# Nanobody swaps against a phospholipid transport protein

The target is the phospholipid transport system transporter-binding protein from Xanthomonadales.

Target sequence: MSEVGTRIERVDAGRVRLGGRLGFHEAAAMAGRWRDFAADGGEIELDISGLQQVDSATLAVLLDWAARLRRAGGRLRLRGVPAGLVALAHLSDTEGLLGLEPSRGA

Starting nanobody: EVQLVESGGRLVRTGGSLRLSCAASGFSISNFGMGWFRQAPGKEREVVAAINKKGNKPWHADSVKGRFTISRDNAKNTVYLQMNSLKPEDTAVYYCAAIRYNSRTGVITEYWGQGTQVTVSS

Computed backbone of the complex, before any changes:
């Protein structure tokens, strides 16, 4: 747990890549950087193919990030979504809030 | 007291069948999505199957599709996993989970069972 950090990297103005683990602890550490990426209120493509050990905390963080971006006039779009997170979104009826299709594996 | 209790896990031979049950107490599953997860020693817990609260959108991981079937019976407050054509790779502790997102508060509620062991011998 303590050996796995969260990596967040801007690929370009509208694309961000995550790696490592994303839970409440990691999200708190990255809150400022996320606000900076999201400040423009545009569409952000978030590649999460590098996330490990996704769980309900990961889902909650992503839902919160999507909601904050929407309030700023933007939209979050996920790429590389692990099957575990798709299932959690399906279980919680949150696919639409994350821009996921129920039948897609990503 | 909120509780999910899995049952039905046991040793079976390759090619065999097994039905797992997960009985909920202290809350109604009618407002929750229900899922089955599994964890083999030294591996990450992985999702096996999920079903929405209405019961009309079952989902199965590719590794079990065609062999496993999730179902729910809200009147009995119970969810099931029918496991057919079992393989040694299916050996794991199987966990039941109930998950609900409250869009008004942003809160995810989740309950987990203690797990039931399934062992598939060659």
């Amino acid at each position: 747990m303590s050996e796995v950090g969260t990596r967040i990297e801007r690929v370009d103005a509208g694309r961000v890549r995550l790696g490592g683990r994303l839970g409440f602890h990691e999200a708190a550490a990255m809150a400022g950087r996320w606000r900076d990426f999201a400040a423009d209120g545009g569409e952000i493509e978030l590649d999460i193919s590098g996330l490990q050990q996704v769980d309900s905390a990961t889902l909650a963080v992503l839902l919160d990030w999507a909601a904050r971006l929407r309030r700023a006039g933007g939209r979050l779009r996920l790429r590389g979504v692990p099957a575990g997170l798709v299932a959690l979104a399906h279980l919680s009826d949150t696919e639409g809030l994350l821009g996921l299709e129920p039948s897609r594996g990503a | 007291e909120v509780q999910l209790v899995e049952s039905g896990g046991r040793l079976v031979r390759t090619g065999g069948s097994l039905r797992l049950s997960c009985a909920a107490s202290g809350f109604s599953i009618s407002n929750f999505g229900m899922g089955w997860f599994r964890q083999a020693p030294g591996k990450e817990r992985e999702v096996v199957a999920a079903i929405n609260k209405k019961g009309n959108k079952p989902w199965h991981a590719d590794s079990v599709k065609g062999r496993f079937t999730i179902s729910r019976d809200n009147a009995k407050n119970t969810v099931y996993l029918q496991m057919n054509s079992l393989k040694p790779e299916d050996t794991a502790v199987y966990y039941c989970a109930a998950i609900r997102y409250n869009s008004r508060t942003g809160v995810i509620t989740e309950y987990w069972g203690q797990g039931t062991q399934v062992t598939v011998s060659s």

All structures and outcomes here are computed predictions, and none has been checked by experiment.

## CDR1 and CDR2

What happens with Lys53Arg in the binder's CDR2, numbering each chain sequentially?

The swap is predicted to be neutral. Lys53 only grazes the target's Asp93, whereas arginine forms a salt bridge with it. An exposed charge pair may gain little more than it costs to displace the surrounding water. The starting design remains the running best.

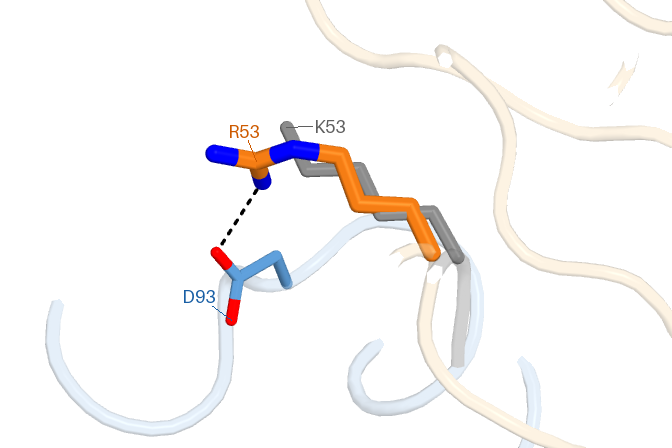
Lys53Arg beside target Asp93, with the old side chain in gray, the new one in orange and the target in blue. Each close-up shows one of several predicted models, with close polar atoms joined by dashes; the description keeps to bonds found in a majority of the models.

How does the binder respond to Gly33Thr in CDR1?

This variant ranks far lower and is dropped. Gly33 lies lightly against the target's Leu91, and with threonine the binder cannot be placed reliably. Glycine has only a hydrogen for a side chain, so a branched replacement may crowd the interface or strain the loop.

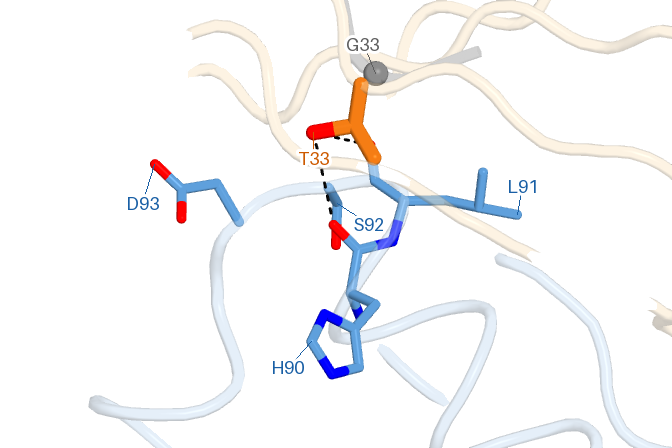
Gly33Thr with target His90, Leu91, Ser92 and Asp93.

What does adding a methyl group through Gly35Ala, also in CDR1, do?

It is expected to hurt, so glycine stays. Both residues make only marginal contact with the target's Leu91, but the binder's framework residue Phe37 now loses its contact with that leucine. The methyl may nudge the surfaces out of register without adding useful packing of its own.

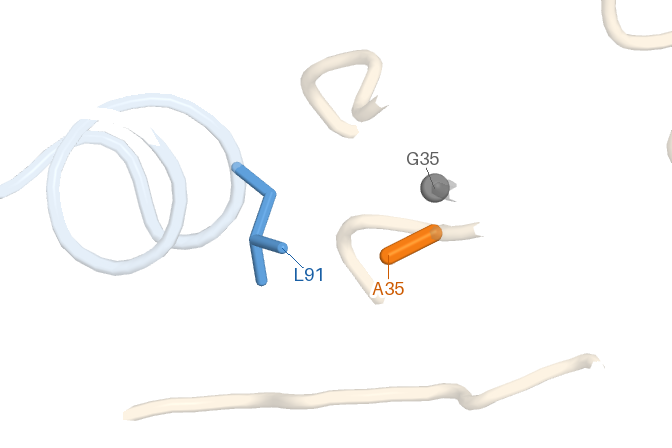
Gly35Ala next to target Leu91.

How does Trp59Ile, which trades a large aromatic ring in CDR2 for a compact aliphatic group, fare?

The modelled interface improves, and this variant becomes the running best. Tryptophan rests against the target's Ala87 and His90, while isoleucine here keeps only His90. The contacts alone do not explain the gain, though a smaller side chain may let the binder settle more comfortably against this helix.

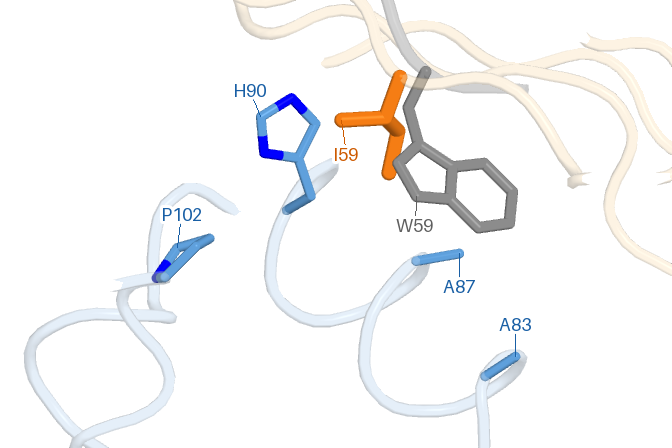
Trp59Ile with target Ala83, Ala87, His90 and Pro102.

With Ile59 in the binder, what is the effect of Gly33Lys?

The swap is predicted to be strongly deleterious and is discarded. In the running best, Gly33 makes a main-chain hydrogen bond with the backbone of the target's Leu91. Lysine yields no dependable model of the complex, plausibly because two backbones so close together leave no room for a long side chain.

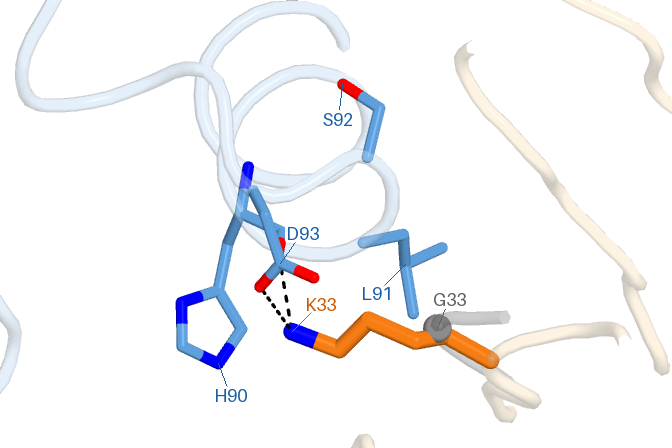
Gly33Lys and the target stretch from His90 to Asp93.

What about the shorter, uncharged side chain of Gly33Asn?

It too ranks far below the running best. The arrangement that joins the binder's Gly33 to the target's Leu91 gives way to an uncertain placement. Asparagine can often adopt backbone shapes otherwise typical of glycine, so this result leans toward lack of space as the cause.

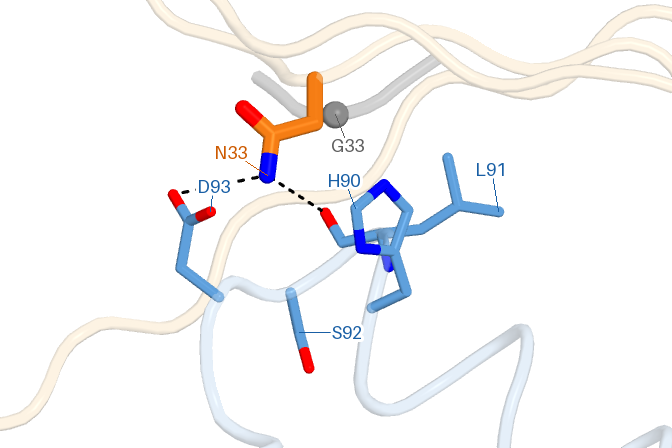
Gly33Asn near target His90, Leu91, Ser92 and Asp93.

Back in CDR2, how does Lys54Arg compare?

It ranks about level and is not kept. Neither side chain has a lasting contact with the target, and both are positively charged, which probably makes them interchangeable here. The binder's framework residue Val47 gains a contact with the target's Ala83, without evident benefit.

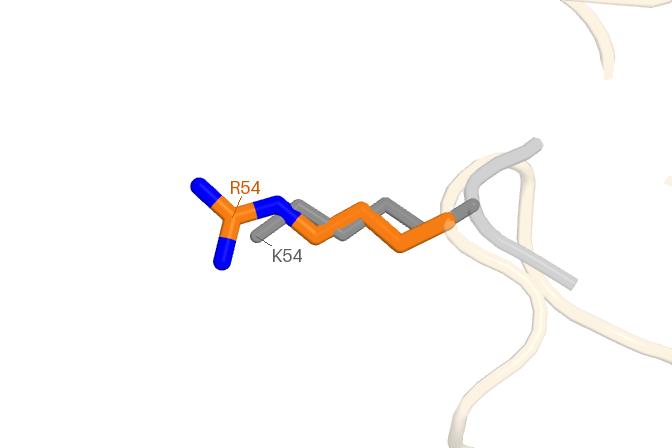
Lys54Arg, with no target residue near enough to show.

## The binder surface around target Leu88 and Leu91

What follows from Ile99Trp in the binder's CDR3?

The modelled interface deteriorates, and the swap is set aside. Isoleucine touches the target's Leu91 and Ser92. Tryptophan keeps Leu91 and reaches Ser56 and Leu88, but gives up Ser92. Its broad, rigid ring may fit this surface poorly despite the extra reach.

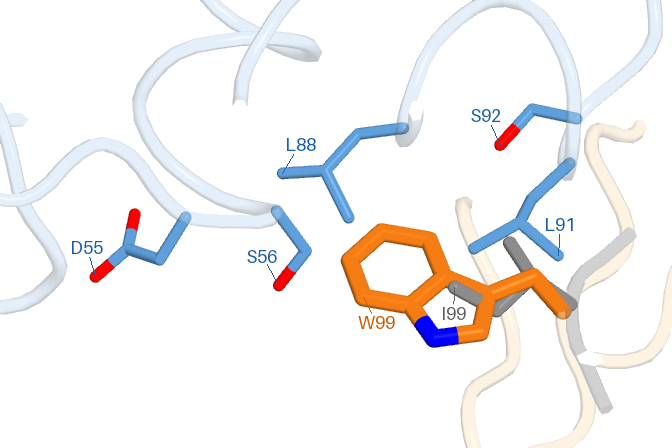
Ile99Trp with target Asp55, Ser56, Leu88, Leu91 and Ser92.

How does Ile99Met do at the same position?

This variant ranks higher, so Met99 joins Ile59 in the running best. Methionine preserves the contacts with the target's Leu91 and Ser92 and adds Leu88, which the binder's Phe37 now meets as well. A flexible, unbranched hydrophobic chain can probably follow the contours of these leucines in a way that tryptophan cannot.

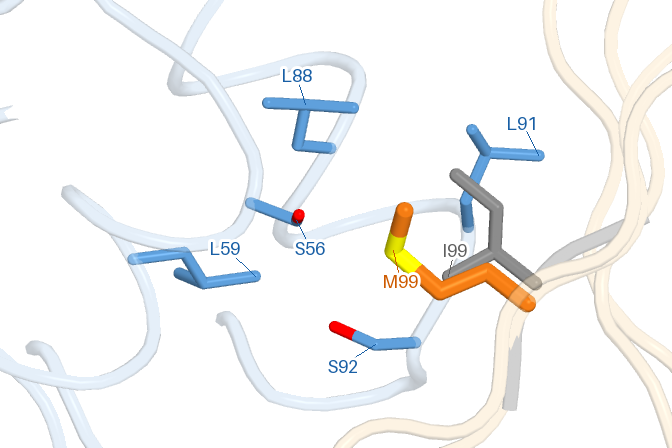
Ile99Met with target Ser56, Leu59, Leu88, Leu91 and Ser92.

What does Gly35Lys in CDR1 do to this design?

It is expected to hurt badly and is rejected. Glycine just brushes the target's Leu91, while lysine leaves the binder without a well-defined position. Burying a charge beside a leucine would be costly, but since alanine also ranks lower, bulk is the likelier shared problem.

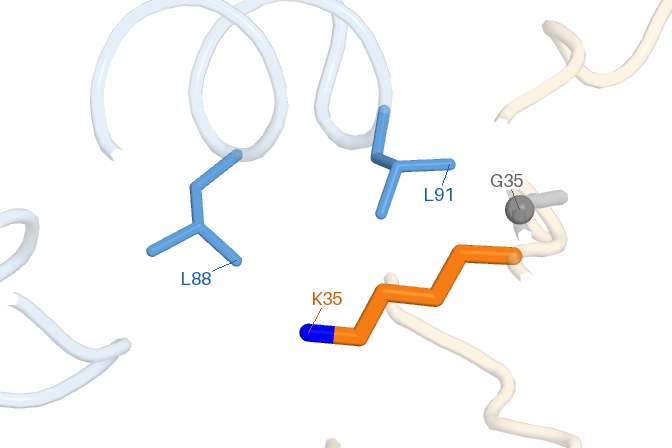
Gly35Lys beside target Leu88 and Leu91.

## The binder loops around target His90 to Asp93

What comes of Gly55Asn in CDR2?

The swap is predicted to be beneficial and is carried forward with Ile59 and Met99. Position 55 has no persistent target contact before or after. The nearby binder residue Asn52, however, now lies against the target's His90 and Asp93 and hydrogen-bonds to the latter. The effect seems indirect: replacing a flexible glycine may favor a loop shape that presents Asn52 to the target.

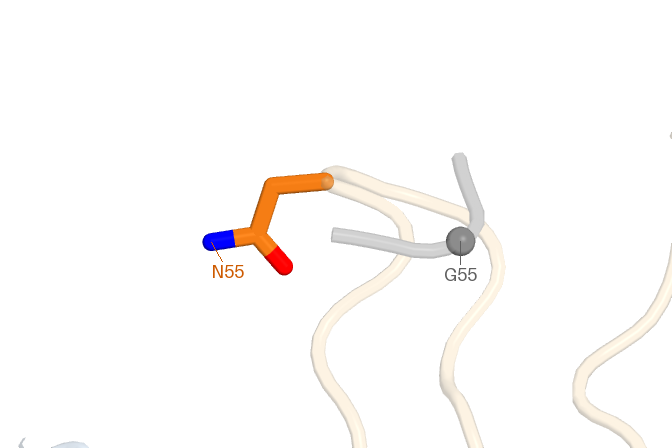
Gly55Asn, with the old binder overlaid on the new pose and no target residue close enough to draw.

In the same loop, how does Asn52Thr perform?

It ranks lower, so asparagine stays. Threonine still meets the target's His90 but loses both the packing and the hydrogen bond with Asp93. The backbone hydrogen bonds from the binder's Lys53 and Lys54 to that aspartate also disappear, suggesting that Asn52 organizes a small network around the carboxylate.

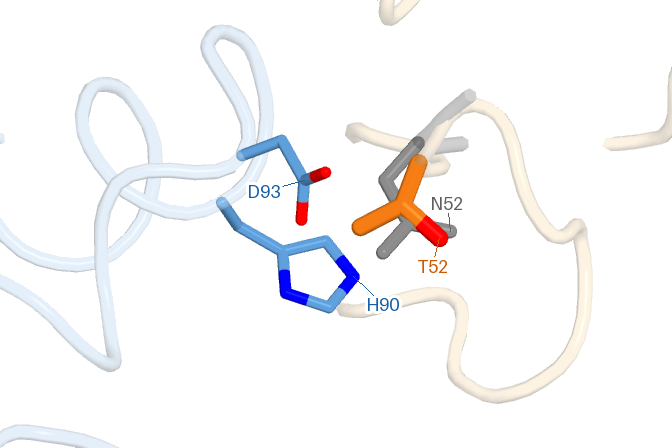
Asn52Thr with target His90 and Asp93.

What happens when Gly33Asp puts an acidic group into CDR1?

The variant falls far down the ranking and is dropped. Where glycine hydrogen-bonds to the backbone of the target's Leu91, aspartate gives no trustworthy arrangement. Repulsion from the target's Asp93 could contribute, but neutral and positive replacements also fare badly, so crowding is the simpler inference.

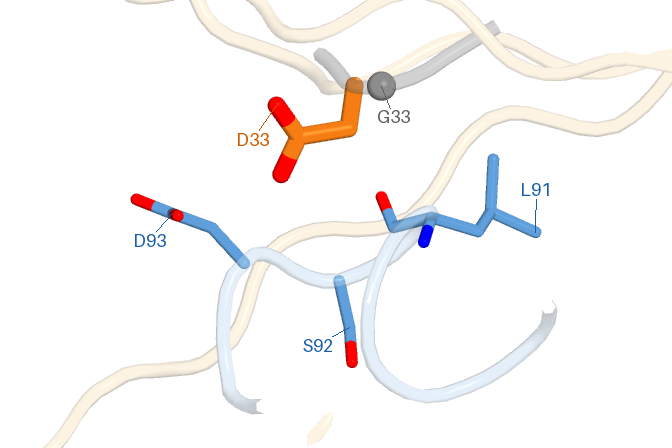
Gly33Asp near target Leu91, Ser92 and Asp93.

How does a positive charge in CDR2, from Asn52Arg, play out?

It is predicted to be deleterious, leaving the running best unchanged. Arginine keeps the contact with the target's His90 and forms salt bridges with its Asp93 and Glu95. As with threonine, though, the binder's Lys53 and Lys54 lose their backbone hydrogen bonds to Asp93. The new charge pairs apparently cannot replace the network that asparagine supports.

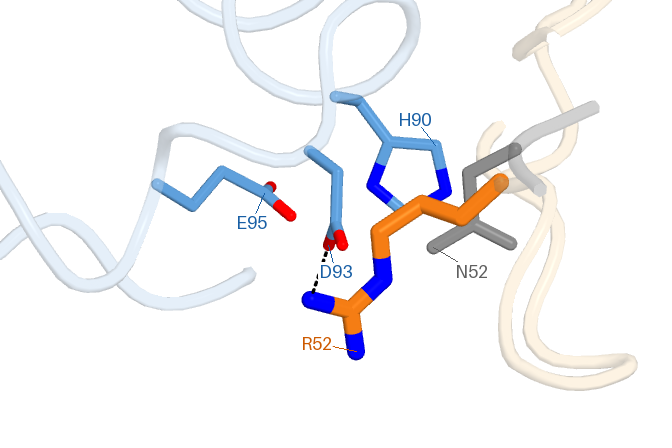
Asn52Arg with target His90, Asp93 and Glu95.

What is the result of Met34Val in CDR1?

The ranking hardly moves, and methionine is retained. Either residue only skims the target's Leu91. In nanobodies this side chain usually points into the domain's own core, which may explain why it tolerates a change when the glycines on either side do not.

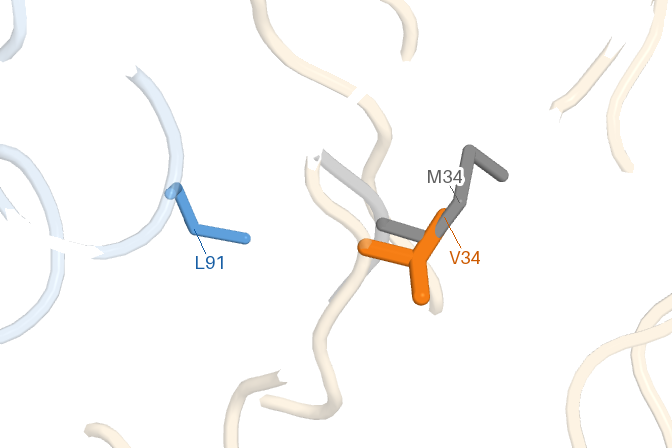
Met34Val beside target Leu91.

What does making a CDR2 side chain polar, with Ile59Gln, bring?

The prediction is neutral, and Ile59 stays. In the running best, isoleucine contacts both Ala87 and His90 of the target. Glutamine loses Ala87, remains against His90 and hydrogen-bonds to His90 and Glu95. The binder's Glu44 also gains packing and a hydrogen bond with the target's Gln53. These polar gains may simply offset the lost hydrophobic contact and the cost of shedding water.

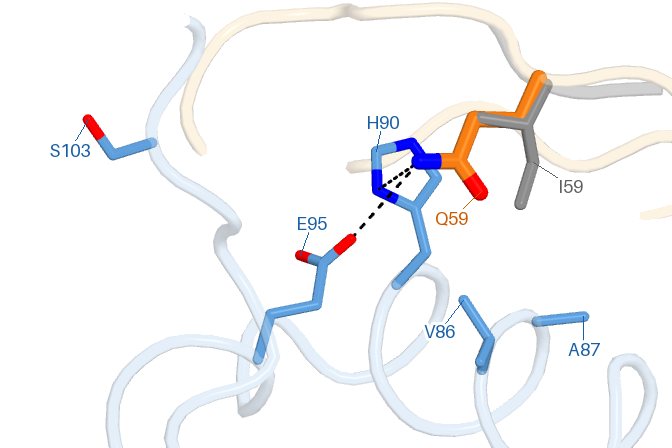
Ile59Gln with target Val86, Ala87, His90, Glu95 and Ser103.

How does CDR1 take an aromatic ring, in Met34Tyr?

This variant ranks alongside the running best and is not adopted. Tyrosine, like methionine, scarcely reaches the target's Leu91. The binder's Gly33 loses its backbone hydrogen bond to that leucine with no clear penalty, so the bond alone is unlikely to explain the preference for glycine.

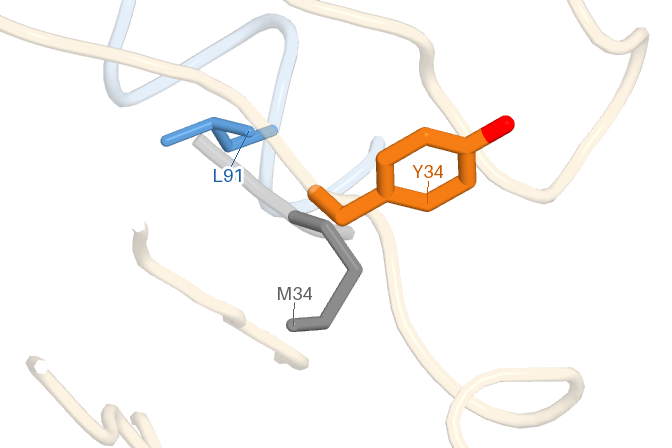
Met34Tyr next to target Leu91.

And what of a ring one position earlier, in Gly33His?

The modelled interface deteriorates sharply, so glycine is kept. In place of the backbone hydrogen bond, histidine presses against the target's Leu91, Ser92 and Asp93. Meanwhile the binder's Asn52 loses its packing against Asp93, and Lys53 and Lys54 lose their backbone bonds to it. Making room for a side chain at position 33 appears to pull CDR2 away from its partner.

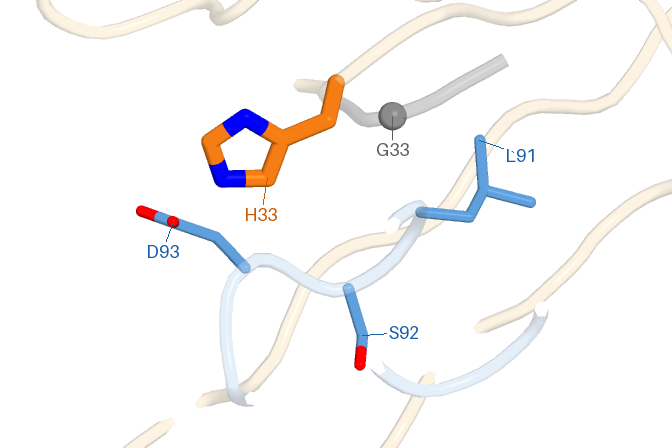
Gly33His with target Leu91, Ser92 and Asp93.

What does removing a CDR2 charge through Lys53Leu change?

It is expected to make little difference and is not carried forward. Leucine retains the hydrogen bond to the target's Asp93, which comes from the binder's main chain. The bond between binder Gly33 and target Leu91 is again lost without clear cost. With arginine also neutral, position 53 seems to contribute mainly through its backbone.

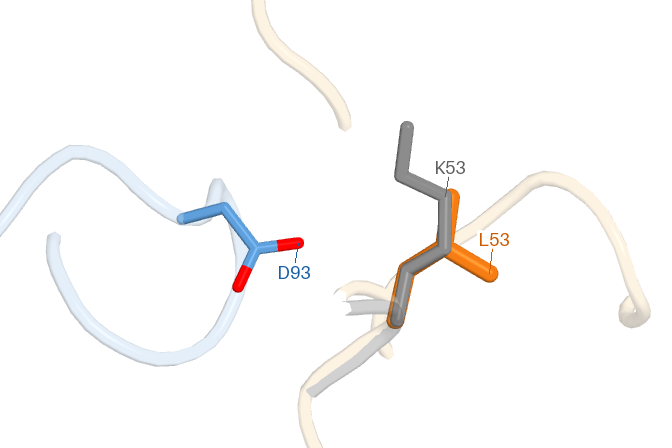
Lys53Leu beside target Asp93.

## The whole interface

The overall best design is Gly55Asn + Trp59Ile + Ile99Met. It ranks far higher than the starting nanobody, and its interface is predicted with moderate confidence.

Final sequence: EVQLVESGGRLVRTGGSLRLSCAASGFSISNFGMGWFRQAPGKEREVVAAINKKNNKPIHADSVKGRFTISRDNAKNTVYLQMNSLKPEDTAVYYCAAMRYNSRTGVITEYWGQGTQVTVSS

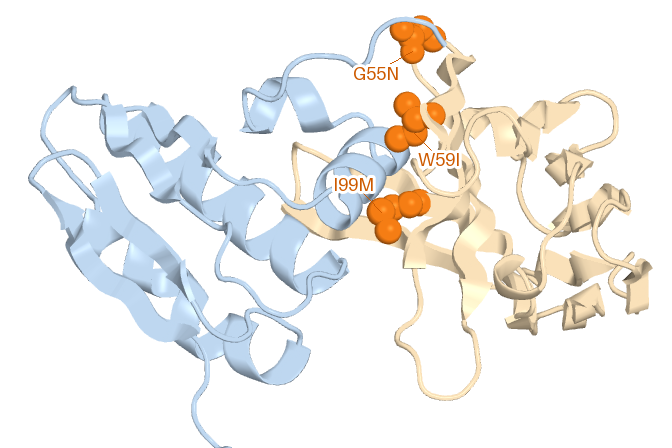
The final complex, with the target in pale blue, the binder in pale orange and the side chains that differ from the start as orange spheres.

The predictions favor a close, largely hydrophobic fit around the target's Leu91, supplied by the binder's Phe37, Ala50 and Met99. At position 99, flexible methionine, which also reaches the target's Leu88, is preferred to isoleucine or tryptophan. Binder positions 33 and 35 are best left as glycine, since every replacement tried ranks lower.

Around the target's His90 and Asp93, the models favor binder Asn52 together with backbone hydrogen bonds from positions 53 and 54, probably supported by Asn55. The binder's Lys57 and Ile59 also meet His90, and position 59 appears to suit a medium-sized side chain, either isoleucine or glutamine.

In CDR3, Tyr101 lies against the target's Leu63, Thr94 and Leu97, Ile108 against its Ser56, Leu59 and Ala60, and Glu110 hydrogen-bonds to its Ser56. These contacts appear in both the starting and final designs, but no swap tests them.

The predictions argue against added bulk near the target's Leu91, against tryptophan at binder positions 59 and 99, and against trading the hydrogen-bond network at the target's Asp93 for salt bridges.